Reshaping a nanobody against an antibiotic biosynthesis monooxygenase

An arginine stands out on a largely helical face of the target, an antibiotic biosynthesis monooxygenase from Desulfobacterales. Its charged tip and long hydrocarbon stem offer a binder both a salt bridge and a packing surface. Every structure and binding effect described here is computed, and none is measured.

Target sequence: MIIVIFRMEVLVVKRKEFLQTAPVILSTASREPGCLTHNFGQDLEGENRFIVVQTWENQSGLDAYWCSDRFGTFMGTFHLLKNKPTIEIHAVSFTSGMEAIKAARSRVESMDTKSQQKPSQRSAK

Starting nanobody: QVQLQESGGGVVGPGGSLRLACAFSGRTSSIKLVAWFRQTPGEERDFVAAIFGSDGITSYGDFVEGRFTITRDNAKNTVNLQMNFLKPEDTADYYCAAYASGSDGYSYFYWGQGTQVTVSS

Numbering is sequential along each chain, with no antibody scheme. That arginine is target Arg70, and it faces the nanobody's CDR2 loop, while CDR3 lies along target Gln20, Thr21 and His79. Substituted residues always belong to the nanobody, and their contact partners to the target. Each variant is built on and compared with the parent sequence, the best design so far.

1. Ala50Arg replaces a small CDR2 residue that only grazes target Val24. Predicted binding suffers greatly, and the parent stays. No reliable pose emerges, perhaps because a long, charged side chain is hard to accommodate beside a nonpolar valine.

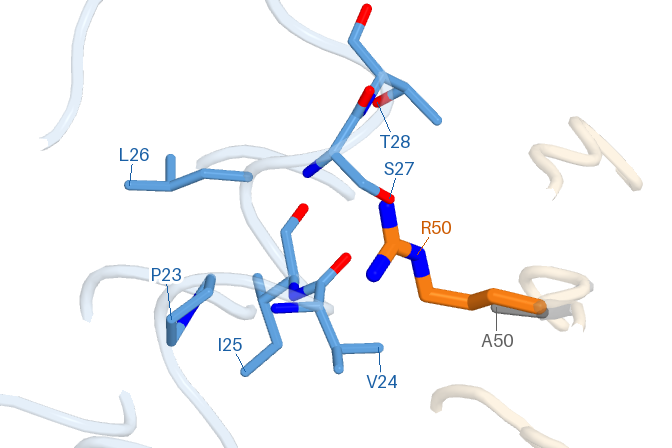
Ala50Arg overlaid on the parent's pose near Val24 and Thr28, with the old side chain gray, the new one orange and target residues blue. Here and below, any dashes link polar atoms that lie close in one sampled model; some don't hold up in repeat predictions, and the text doesn't count them.

2. Phe109Trp enlarges a CDR3 ring resting on target Gln20 and Thr21. Versus the parent, this variant is predicted to bind more strongly, and it becomes the parent sequence. Tryptophan packs against Thr21 and hydrogen-bonds to it, which phenylalanine cannot do. Nanobody Glu44 also gains a salt bridge to target Lys16, so the benefit may extend beyond the ring.

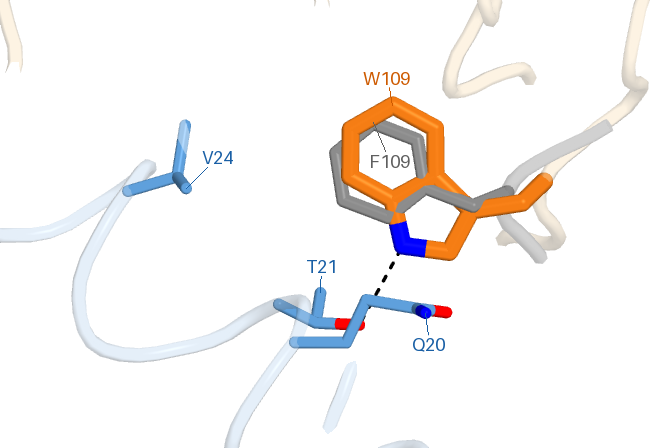
Phe109Trp beside target Gln20, Thr21 and Val24.

3. Phe52Trp and Ile57Leu alter CDR2, where both old residues touch target Thr28 and Arg70, and Phe52 also meets Ile25. Computed affinity stands above the parent's, and both substitutions are carried forward. Leu57 keeps the same partners, Trp52 trades Thr28 for Thr73, and nanobody Lys32 gains a salt bridge to target Asp69. The broader ring may span the helices better, though neither substitution is tested alone.

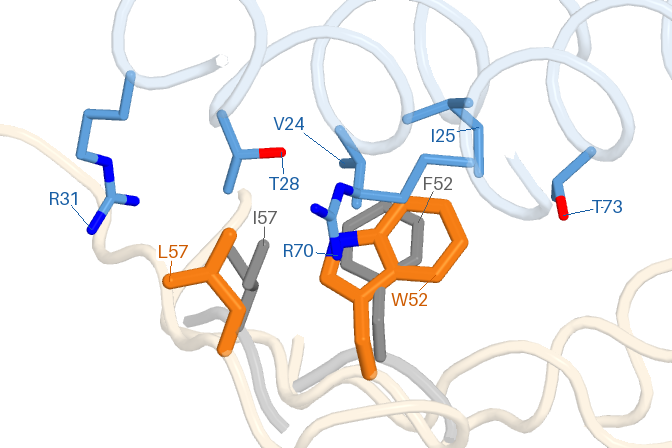
Phe52Trp and Ile57Leu among target Ile25, Thr28, Arg70 and Thr73.

4. Leu57Phe and Tyr106Trp enlarge a CDR2 residue touching target Thr28 and Arg70 and a CDR3 residue touching Gly76, Phe78 and His79. Modelled binding suffers, so both are dropped. Phe57 adds Arg31, but Trp106 retains only His79, and nanobody Lys32 and Leu33 lose their respective holds on Asp69 and Ile25. The extra bulk may shift the loops.

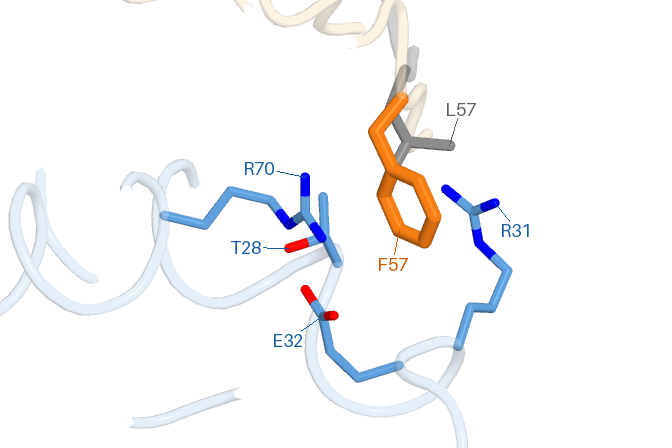
Leu57Phe near target Thr28, Arg31 and Arg70.

5. Trp52Phe shrinks the ring lying on target Ile25, Arg70 and Thr73, while Tyr106Trp enlarges the one on Gly76, Phe78 and His79. This variant is predicted to be the weaker binder and is set aside. Trp106 keeps its partners this time, but Phe52 exchanges Thr73 for Thr28, and nanobody Lys32 loses its salt bridge. Either substitution could be responsible.

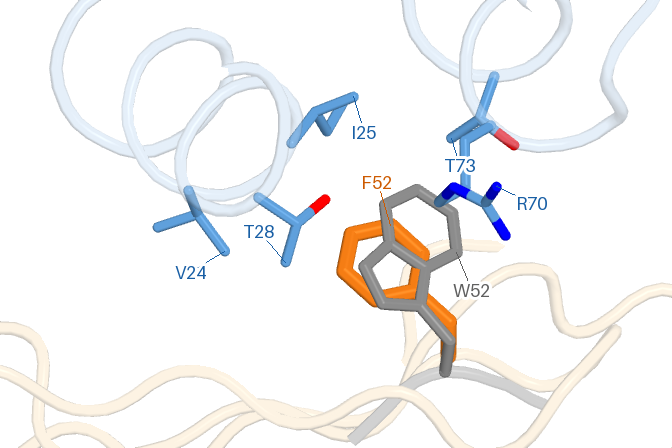
Trp52Phe near target Ile25, Thr28, Arg70 and Thr73.

6. Trp52Tyr and Trp109Tyr replace the tryptophan on target Ile25, Arg70 and Thr73 and the one bonded to Thr21. Predicted affinity stands far below that of the parent, which remains. With no dependable pose, the cause is unclear, although a hydroxyl buried without a partner could be costly at either position.

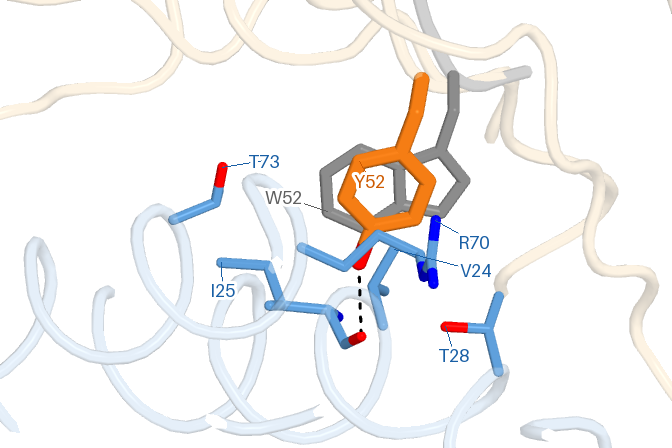
Trp52Tyr near target Ile25, Arg70 and Thr73.

7. Leu57Phe, at the contact with target Thr28 and Arg70, now accompanies Trp109Phe, at the contact with Thr21. Computed binding suffers badly, and neither is kept. Both rings still pack on those partners, but the Thr21 hydrogen bond disappears, as do the salt bridges from nanobody Lys32 and Glu44. Undoing the earlier gain at 109 plausibly explains part of the loss.

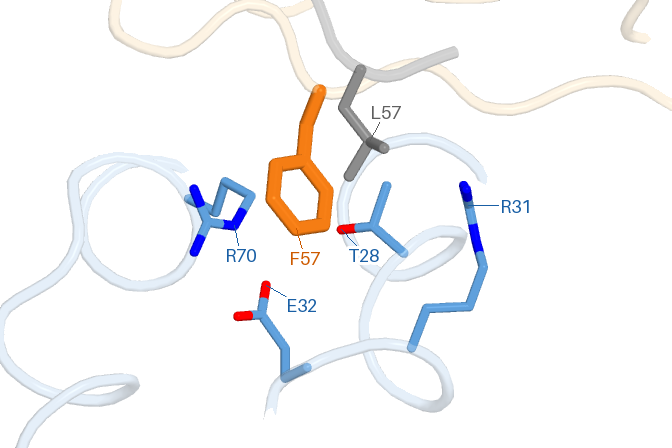
Leu57Phe beside target Thr28, Arg31 and Arg70.

8. Ala50Leu and Asp55Glu lengthen two CDR2 residues, one brushing target Val24 and the other forming a salt bridge with Arg70. The variant is predicted to bind about as well as the parent, which stays. Leu50 packs against Val24, and Glu55 preserves the bridge. Nanobody Trp52 gains a hydrogen bond to Thr28, but Lys32 and Glu44 lose their salt bridges, so gains and losses may cancel.

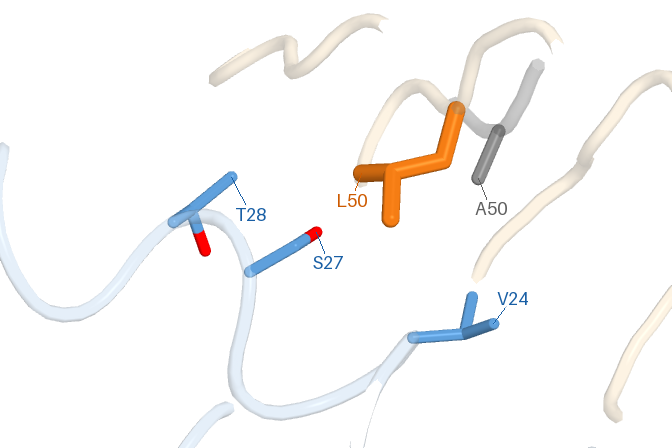
Ala50Leu near target Val24, Ser27 and Thr28.

9. Tyr106Gln removes the CDR3 ring lying against target Gly76, Phe78 and His79. Modelled affinity stands roughly level with the parent's, and tyrosine is retained. Glutamine touches only His79, suggesting that the ring's wider coverage contributes little.

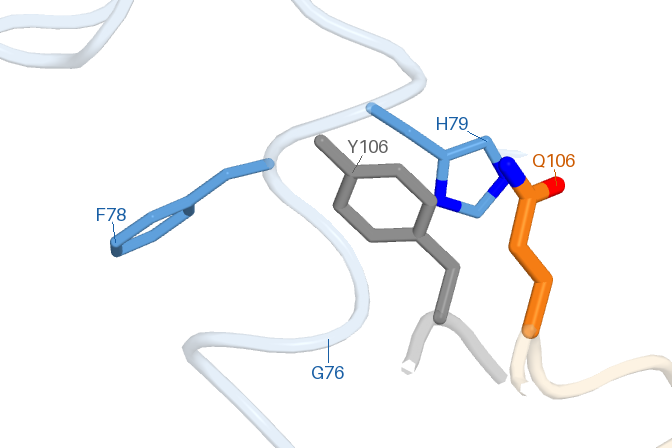
Tyr106Gln beside target Gly76, Phe78 and His79.

10. Trp109Leu puts a smaller, aliphatic side chain in place of the ring that packs on and hydrogen-bonds to target Thr21. Predicted binding improves, making this the parent sequence. Leucine rests on Gln20 instead, so that hydrogen bond is dispensable. Elsewhere, nanobody Leu33 reaches Val24 and Trp52 bonds to Thr28, while Lys32 and Tyr99 leave Thr73. The nanobody may be settling into a better fit along the helix bearing Val24.

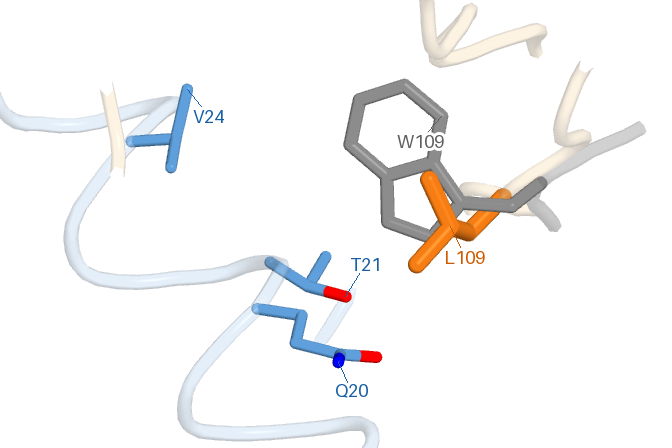
Trp109Leu beside target Gln20, Thr21 and Val24.

11. Leu57Phe changes the residue now touching target Thr28, Arg31 and Arg70. It comes with Ser107Arg in CDR3, where serine hydrogen-bonds to the backbone of Thr73 and Gly76. The variant is predicted to be much the weaker binder and is discarded. Phe57 keeps its partners, but Arg107 finds no lasting contact. Arginine may be too large for this close approach, although Phe57 could share the blame.

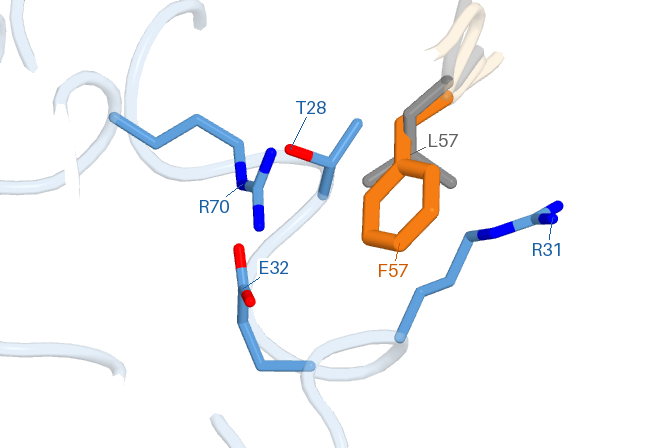
Leu57Phe among target Thr28, Arg31, Glu32 and Arg70.

12. Lys32Arg swaps the CDR1 lysine that forms a salt bridge with target Asp69. Computed affinity stands about level with the parent's, and lysine stays. Arginine loses the bridge and merely skims Thr73, which suggests that this ion pair adds little.

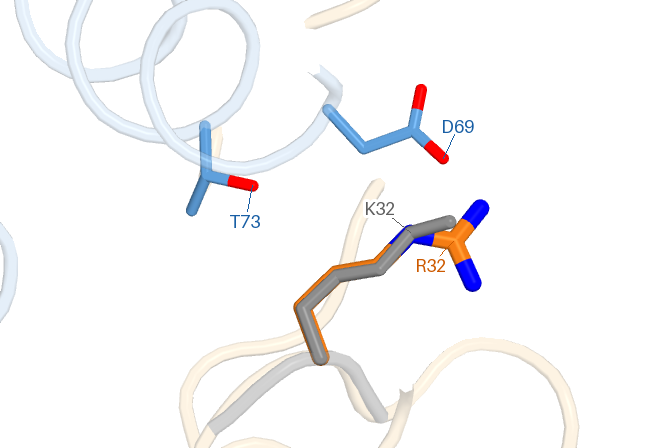
Lys32Arg near target Asp69 and Thr73.

13. Trp52Phe replaces the ring that now covers target Ile25, Thr28, Arg70 and Thr73 and hydrogen-bonds to Thr28. Ser101Gly changes a CDR3 residue with no persistent target contact. Modelled binding suffers, and the parent holds. Phe52 gives up Thr73 and the hydrogen bond, a likely cause, although Gly101, still out of contact, could loosen its loop.

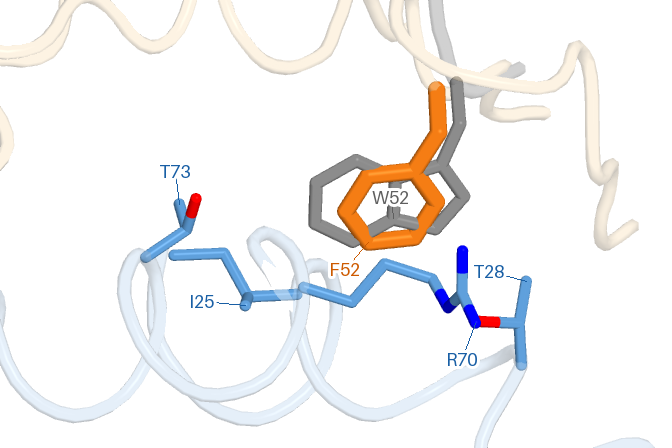
Trp52Phe among target Ile25, Thr28, Arg70 and Thr73.

14. Thr58Glu alters a CDR2 residue that hydrogen-bonds to target Arg31 through both backbone and side chain. The variant is predicted to be an equally good binder and is not adopted. Glutamate keeps only the backbone bond and forms no salt bridge, so the side chain seems to matter little here.

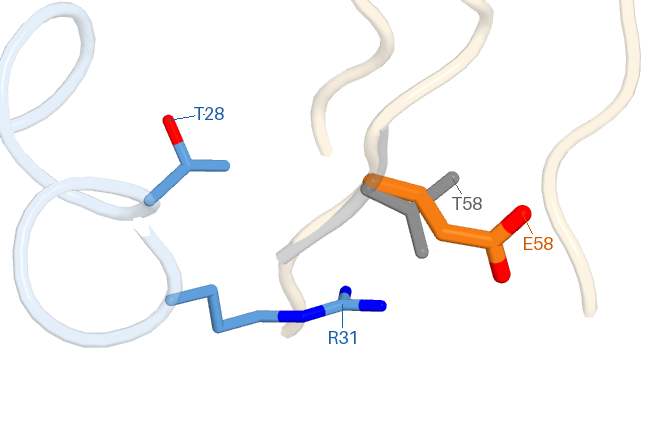
Thr58Glu near target Thr28 and Arg31.

15. Leu33Glu in CDR1 and Tyr99Gln in CDR3 replace residues that both pack against target Val24 and Ile25. Tyr99 also touches Thr21 and bonds to the Gln20 backbone. Predicted affinity stands far below the parent's, and both are rejected. No convincing pose forms, probably because this hydrophobic patch is poorly covered by polar groups, though the two effects cannot be separated.

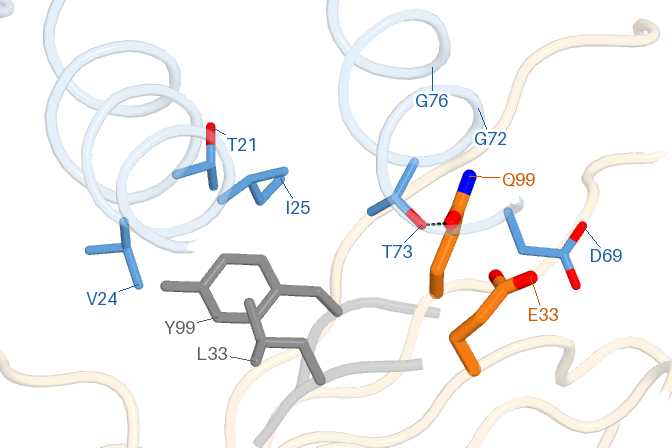
Tyr99Gln and Leu33Glu near target Thr21, Val24, Ile25 and Thr73.

16. Leu57Glu introduces an acid where leucine lies against target Thr28, Arg31 and Arg70. Computed binding suffers, so leucine remains. Glutamate keeps Thr28 and makes a salt bridge with Arg31, but stops packing on either arginine. Nonpolar contact with their stems appears to be worth more than the new ion pair.

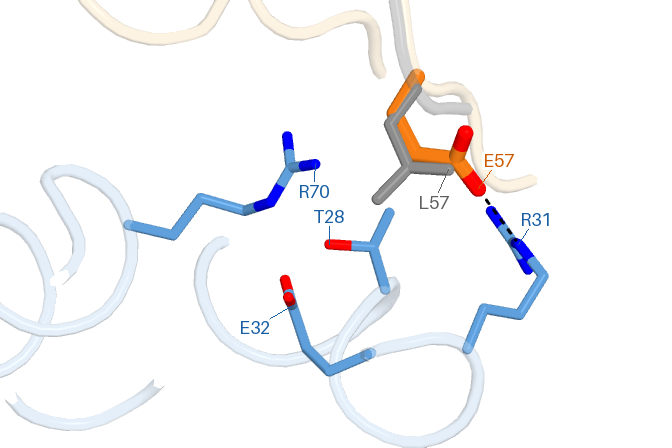
Leu57Glu near target Thr28, Arg31 and Arg70.

17. Trp52Asp and Leu57Asn put short polar groups in place of the CDR2 pair that together covers target Ile25, Thr28, Arg31, Arg70 and Thr73. The variant is predicted to bind far more weakly and is not kept. It yields no trustworthy pose, presumably because too much nonpolar packing is lost for a charge near Arg70 to compensate.

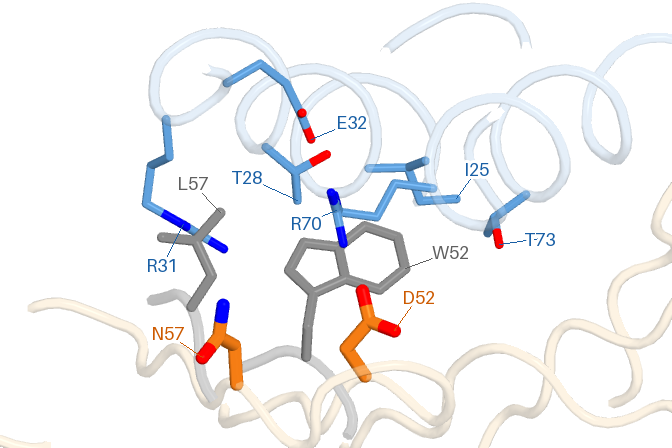
Trp52Asp and Leu57Asn near target Ile25, Thr28, Arg31 and Arg70.

The best design overall is variant 10, carrying Phe52Trp, Ile57Leu and Phe109Leu relative to the start. It is predicted to bind far better than the starting nanobody, and its interface is modelled with confidence.

Final nanobody: QVQLQESGGGVVGPGGSLRLACAFSGRTSSIKLVAWFRQTPGEERDFVAAIWGSDGLTSYGDFVEGRFTITRDNAKNTVNLQMNFLKPEDTADYYCAAYASGSDGYSYLYWGQGTQVTVSS

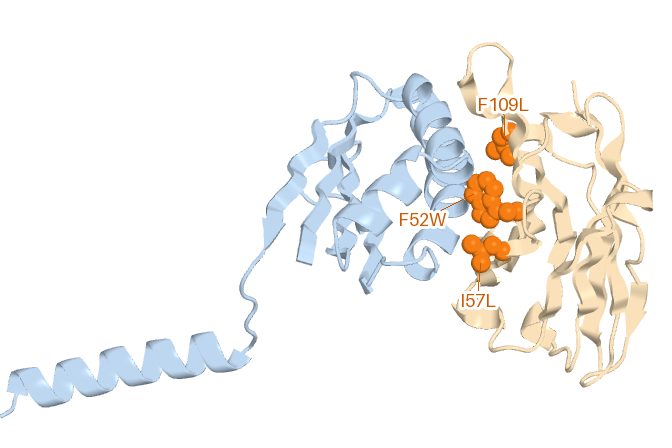
The final complex, with the target pale blue, the nanobody pale orange and the side chains that differ from the start as orange spheres.

Against this target, the predictions favor nonpolar cover for Val24 and Ile25, supplied by nanobody Leu33 and Tyr99, with framework Phe37 and Phe47 also on Val24. In CDR2, they favor tryptophan at 52, spanning Ile25, Thr28, Arg70 and Thr73, and leucine at 57 against the arginine stems. An acid at 55 pairs with Arg70. In CDR3, leucine beside target Gln20 fares best of the residues tried at 109, and a small serine appears to suit 107, close to the target backbone. Nanobody positions 32, 58 and 106 tolerate some change.

The predictions argue against arginine at 50, glutamate at 57 and polar replacement of the 33 and 99 or 52 and 57 pairs. Phenylalanine at 57, tryptophan at 106 and arginine at 107 occur only in poorer variants, though never alone. Overall, well-fitted nonpolar packing seems to count for more here than extra bulk or an added salt bridge.